Researcher: What is the target?

Modeller: A lipoyl-binding domain-containing protein from Eubacteriales, possibly just one domain of it. The site combines strands, loops and helical turns, mixing hydrophobic and acidic side chains.

Researcher: The target sequence is: MEFNYDKFAFRVKEYYLYHQDECWVKQEENGLVTVGITDYMQKTGGDVAFVELLEAGAAVKQGGEMGSMETIKTTMTLVAPVSGVIKEVNGALEDEPQQINQDPYGSGWIYKIEPADLAGAKQALMDAKTYFPLMEEKIKNEMTK

The starting design, an 87-residue minibinder, is: NEEEEEREVLRILMEHRDDLKRIAREEGLEDVTEEDLSTRDGMVEFFLARYQTGKRVVLRLLQEKLSDEEALKYIFAFARVMKRARQ

Modeller: All structures here are computed, as is every verdict on whether a swap strengthens, weakens or maintains binding. Each round alters the binder and is compared with the best design so far.

Researcher: What does K83F do, in helix 5?

Modeller: It is predicted to be very harmful. Lys83 packs and forms a salt bridge with target Asp95. Phenylalanine cannot pair with that charge, which may be why no reliable pose emerges.

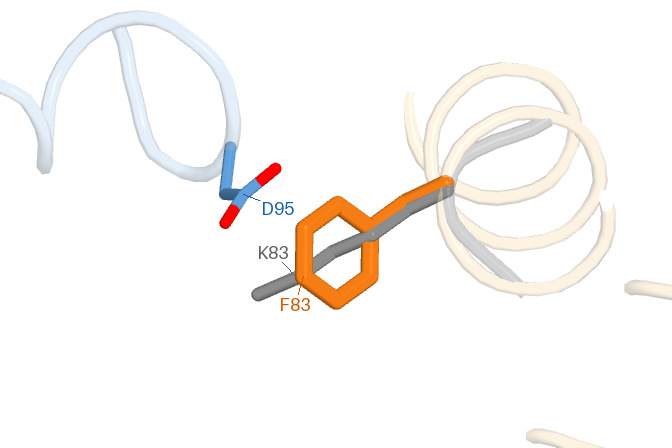
K83F overlaid on the earlier pose near Asp95, with the old side chain gray, the new one orange and target residues blue. The close-ups each come from a single predicted structure, whose polar contacts are dashed; only those that persist from model to model count as bonds in the text.

Researcher: And K55E, in helix 4?

Modeller: The swap is predicted to destabilize the complex severely. Lys55 lies against target Phe50 and pairs with target Glu94. Glutamate would probably repel that acid, and the binder finds no convincing placement.

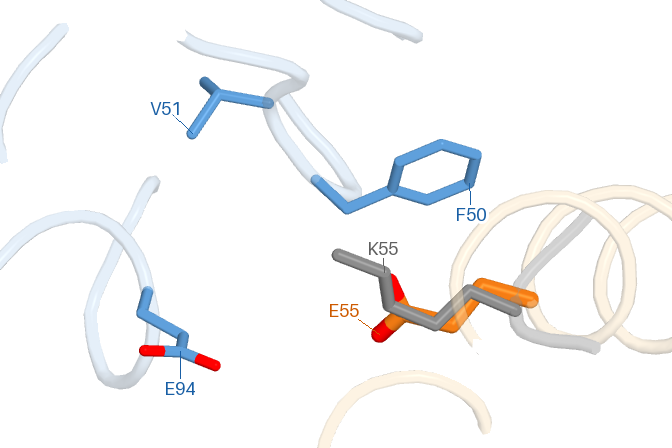
K55E with target Phe50, Val51 and Glu94.

Researcher: What about Q63E, along the same helix?

Modeller: It is predicted to do great harm. Gln63 rests on target Ile72 and hydrogen-bonds to its backbone. Charged glutamate cannot donate a hydrogen bond, a possible reason the pose becomes uncertain.

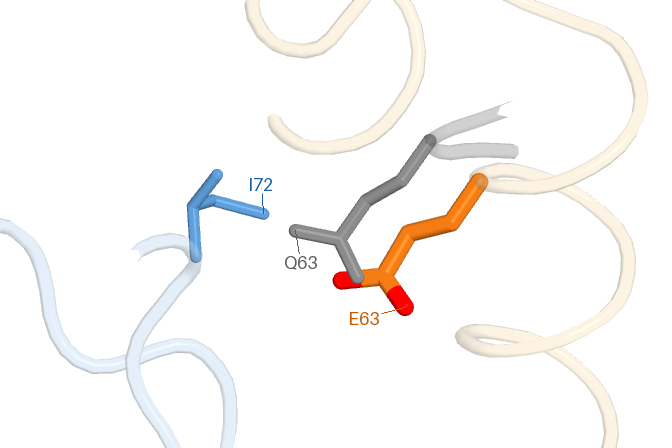
Q63E with target Ile72.

Researcher: How does I75N fare, in helix 5?

Modeller: It is predicted to be helpful and is carried forward. Ile75 only packs against target Ala49, while asparagine also hydrogen-bonds to its backbone and may fit more easily. Binder Tyr51 and Arg86 engage target Glu94 as Lys55 loses that salt bridge, so the benefit may be spread around.

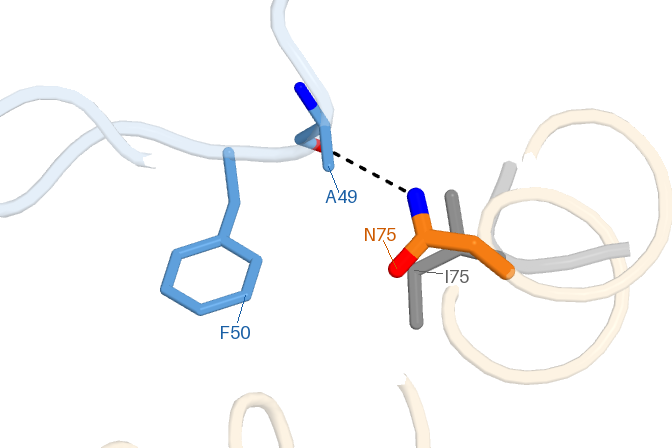
I75N with target Ala49 and Phe50.

Researcher: What of A79L, a turn further along?

Modeller: Here it is predicted to be strongly destabilizing. Ala79 has no lasting target contact, and the leucine variant has no dependable pose, so contacts leave this unexplained.

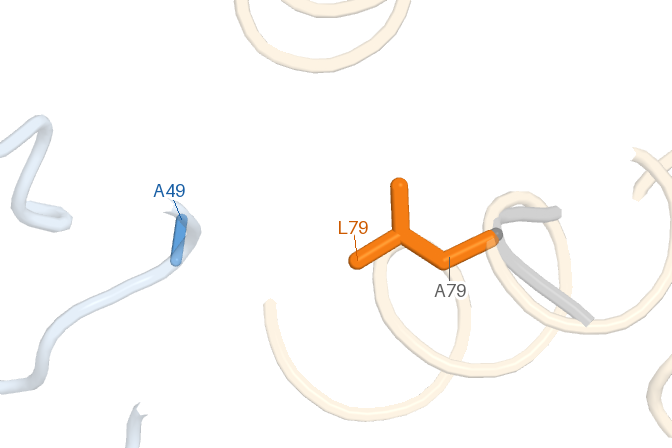
A79L overlaid on the earlier pose near target Ala49.

Researcher: What does Q63E do with Asn75 in place?

Modeller: Again, it is predicted to be very harmful. Glu63 still touches target Ile72 but lacks glutamine's bond to the backbone, suggesting this position needs a hydrogen-bond donor.

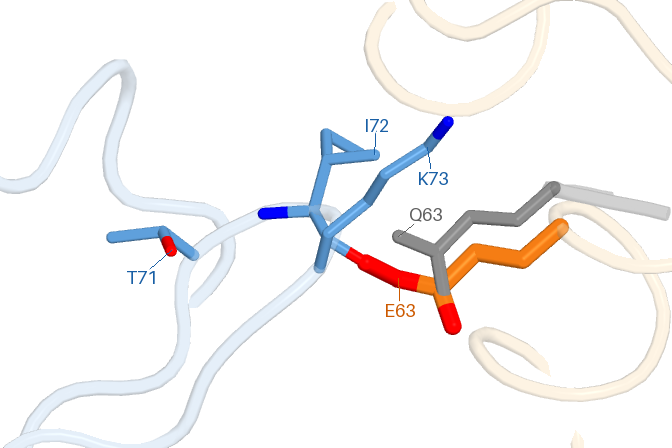
Q63E with target Thr71, Ile72 and Lys73.

Researcher: And Q63K together with F76Y?

Modeller: The pair is predicted to stabilize the complex, and both are kept. Lys63 preserves the packing and backbone bond at target Ile72. Phe76 lay against target Ala49 and Pro97; Tyr76 instead packs on target Val48 and Gln98 and bonds to the Val48 backbone, presumably through its hydroxyl. Neither swap can take the credit alone.

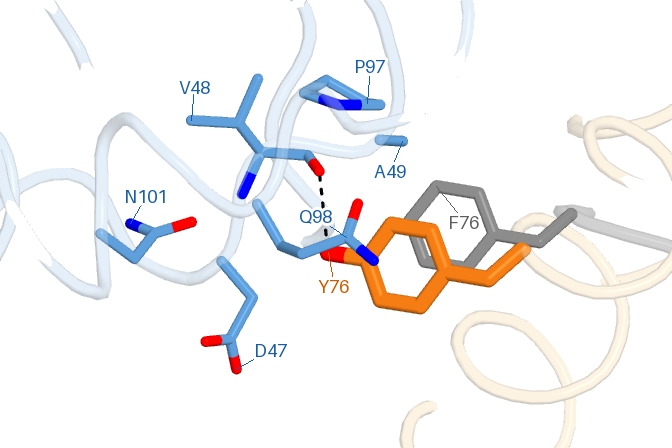
F76Y with target Val48, Ala49, Pro97 and Gln98.

Researcher: What happens with R56E, in helix 4?

Modeller: The reversal is predicted to be harmful. Both side chains touch target Phe50, but arginine's salt bridge with target Glu52 gives way to two neighbouring negative charges, which probably repel.

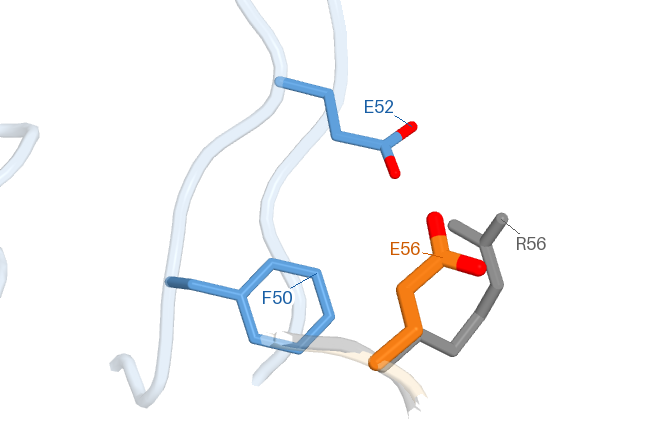
R56E with target Phe50 and Glu52.

Researcher: And M43I, in helix 3?

Modeller: It is predicted to be harmless, without gain, so methionine stays. Neither side chain makes steady contact with the target.

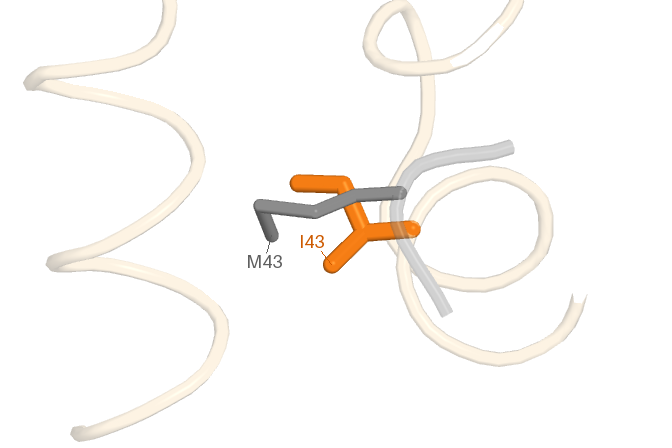
M43I, with no target residue close enough to draw.

Researcher: What about Q52N, in helix 4?

Modeller: Predicted stability is essentially unchanged, and glutamine stays. Gln52 only grazes target Val51, Glu52 and Glu94, and the shorter asparagine grazes Glu52, so there seems little to lose.

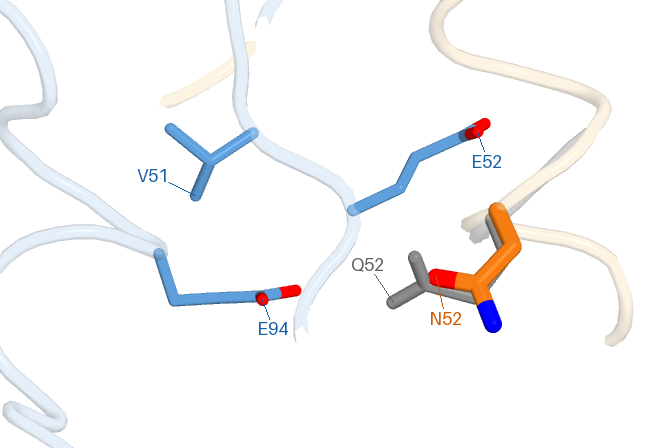
Q52N with target Val51, Glu52 and Glu94.

Researcher: How about K55L?

Modeller: It is predicted to be harmless, though it is not adopted. Leucine keeps the packing on target Phe50 but loses lysine's bond to the target Val51 backbone and its regained salt bridge with Glu94. Binder Tyr51 bonds to that glutamate, perhaps compensating. So K55E probably suffered more from adding a negative charge than from removing a positive one.

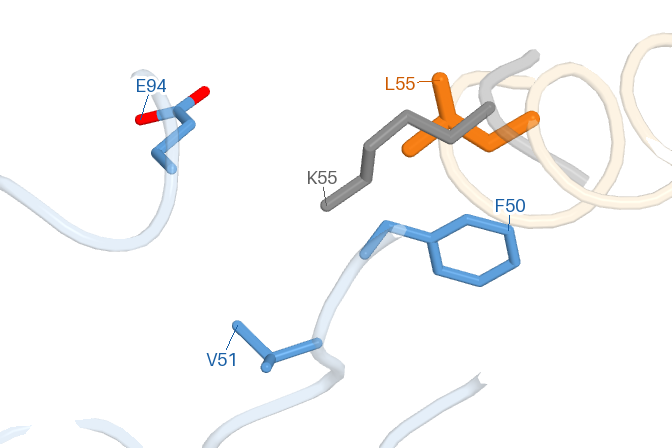
K55L with target Phe50, Val51 and Glu94.

Researcher: What does L72H do, in helix 5?

Modeller: It is predicted to destabilize the complex greatly. Leu72 sits against target Asp47 and Ala49, whereas histidine touches target Ile72 instead, and binder Asn75 loses its backbone bond. The polar ring may fit this patch poorly.

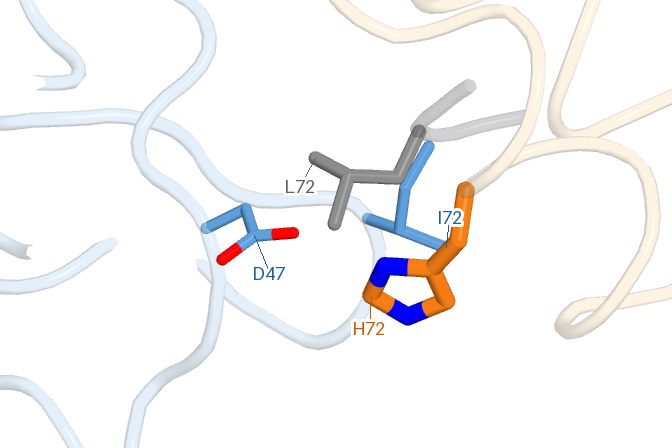
L72H with target Asp47 and Ile72, the old binder overlaid on the new pose.

Researcher: And K83Q with R86K, near the binder's tail?

Modeller: Together they are predicted to be harmful. Gln83 packs on target Asp95 as lysine did, but Lys86 fails to hold arginine's salt bridge with it. Less positive charge against this acidic patch is a plausible cause, though the swaps are not separated.

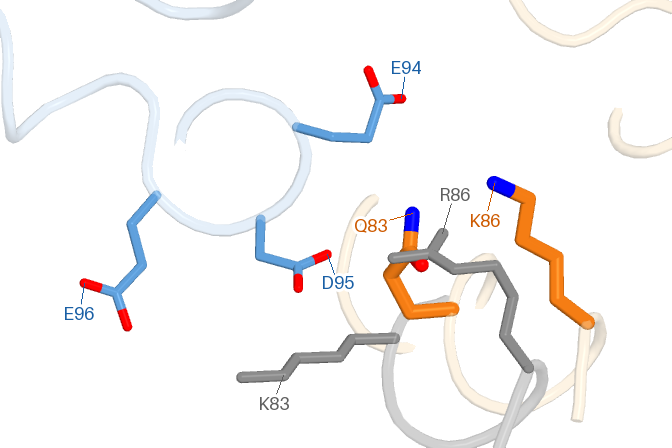
K83Q and R86K with target Glu94, Asp95 and Glu96.

Researcher: What about N75W?

Modeller: Tryptophan is predicted to destabilize the complex. It retains asparagine's contacts with target Ala49 and adds packing on Phe50, but binder Tyr51, Lys55 and Leu72 each lose contacts. Its bulk may displace its neighbours.

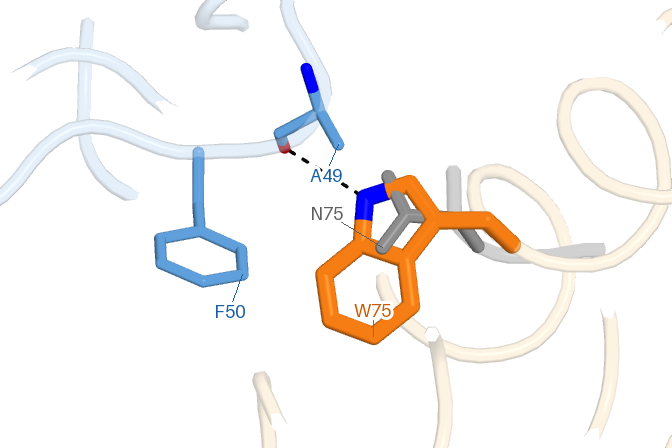
N75W with target Ala49 and Phe50.

Researcher: And Y76N, next door?

Modeller: That is predicted to be severely harmful. Tyrosine's bond to the target Val48 backbone and its packing on Val48 and Gln98 all vanish. Asparagine is probably too short to reach.

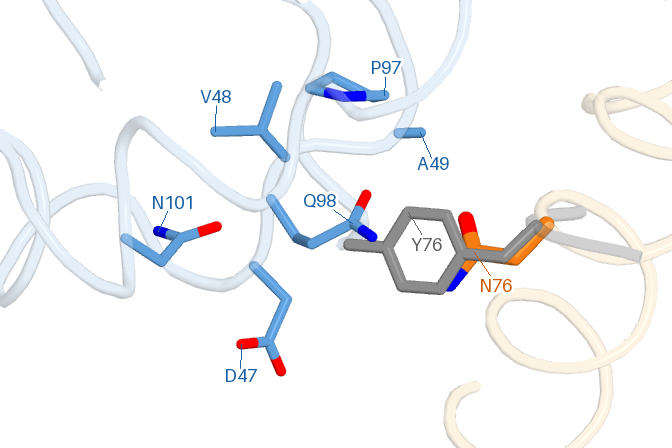
Y76N with target Val48, Ala49, Pro97 and Gln98.

Researcher: What does A79L do in the present design?

Modeller: Now it is predicted to be helpful, and it is carried forward. Alanine only brushes target Asp95, while leucine packs against Asp95 and Pro97, apparently filling a gap. Binder Tyr51 and Gln52 also gain hydrogen bonds. Q63K and F76Y have arrived since the earlier attempt; Tyr76, no longer resting on Pro97 as Phe76 did, may have left room.

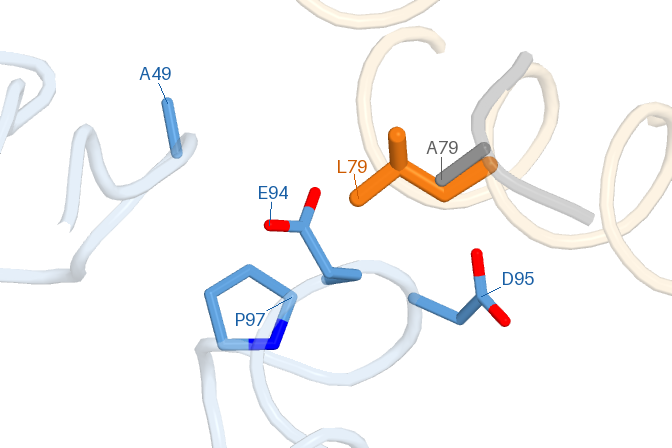
A79L with target Ala49, Glu94, Asp95 and Pro97.

Researcher: How does N75M fare?

Modeller: It is predicted to be harmless but no improvement, so asparagine stays. Methionine gives up the backbone bond and only skims target Ala49 and Phe50. That bond therefore looks dispensable, and avoiding a branched or bulky shape may matter more.

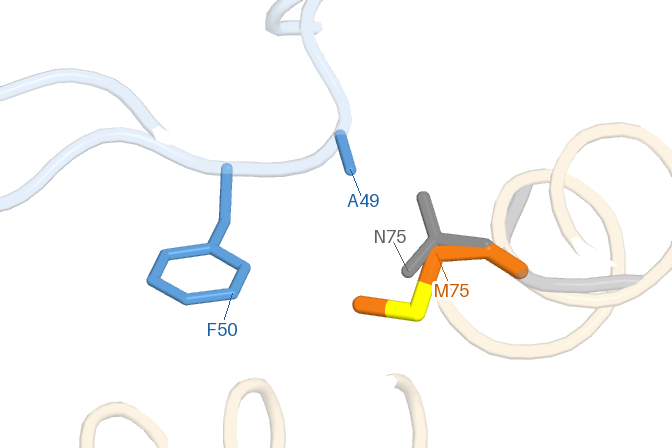
N75M with target Ala49 and Phe50.

Researcher: What about K21I, in helix 1, with Y76R?

Modeller: The combination is predicted to destabilize the complex. Binder position 21 stays clear of the target either way. Arg76 keeps tyrosine's packing on target Gln98 but loses its hold on Val48. That is the likelier cause, though K21I could affect the fold.

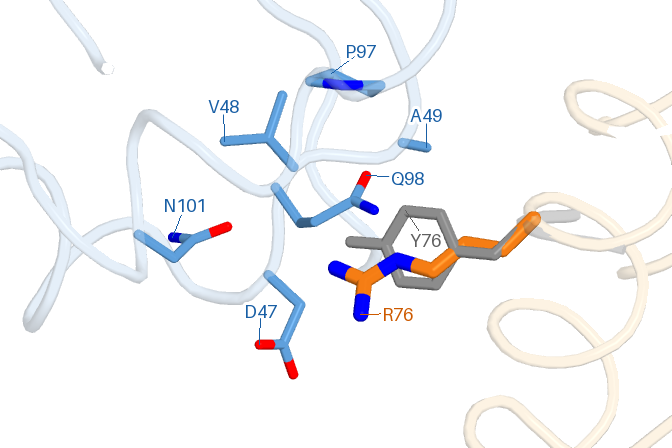
Y76R with target Val48, Pro97 and Gln98.

Researcher: And Y51F, in helix 4, with L79A?

Modeller: This pair is predicted to be harmful. Tyr51 hydrogen-bonds to target Asp95 and the Glu94 backbone; lacking the hydroxyl, phenylalanine merely packs on Glu94. Alanine surrenders leucine's packing on target Asp95 and Pro97. Undoing A79L probably contributes, so the hydroxyl's own worth is unclear.

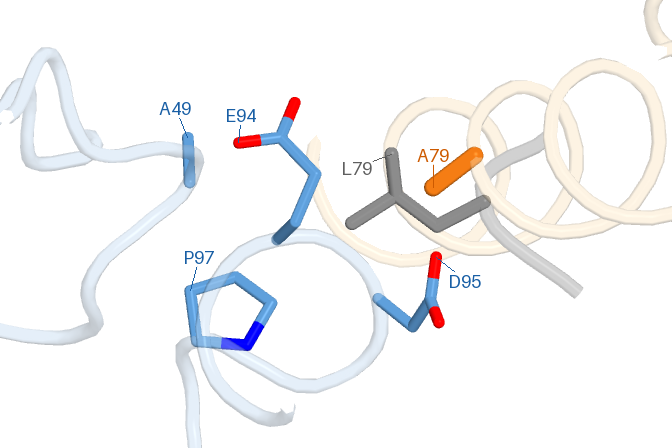
L79A with target Ala49, Glu94, Asp95 and Pro97.

Researcher: Which design is best overall?

Modeller: The one with I75N, Q63K, F76Y and A79L, predicted to form a far more stable complex than the start, with a confidently modelled interface.

Its sequence is: NEEEEEREVLRILMEHRDDLKRIAREEGLEDVTEEDLSTRDGMVEFFLARYQTGKRVVLRLLKEKLSDEEALKYNYAFLRVMKRARQ

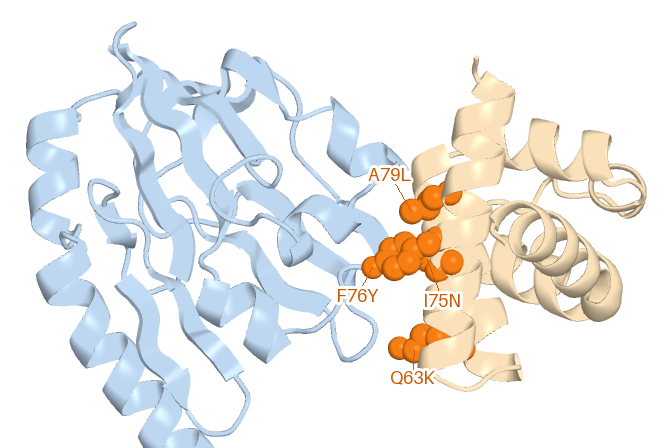
The final complex, with the target pale blue, the binder pale orange and side chains that differ from the start as orange spheres.

Researcher: So what does this target want from a binder?

Modeller: The predictions favor helices 4 and 5 covering target Val48, Ala49 and Phe50 and bonding to exposed backbone. On the binder, that means leucine at 72, tyrosine at 76, a donor such as lysine or glutamine at 63, and asparagine or methionine at 75. Leucine at 79 is favored against target Pro97, but only in the design already carrying Lys63 and Tyr76. Binder Leu59 and Asp68 add packing, though neither is varied.

Around the target's acids, the predictions favor binder Arg56 facing Glu52, and Tyr51, Lys83 and Arg86 facing Glu94 to Glu96, while position 55 accepts lysine or leucine. They disfavor glutamate at binder positions 55, 56 and 63, histidine at 72, tryptophan at 75, a short side chain at 76 and phenylalanine at 83.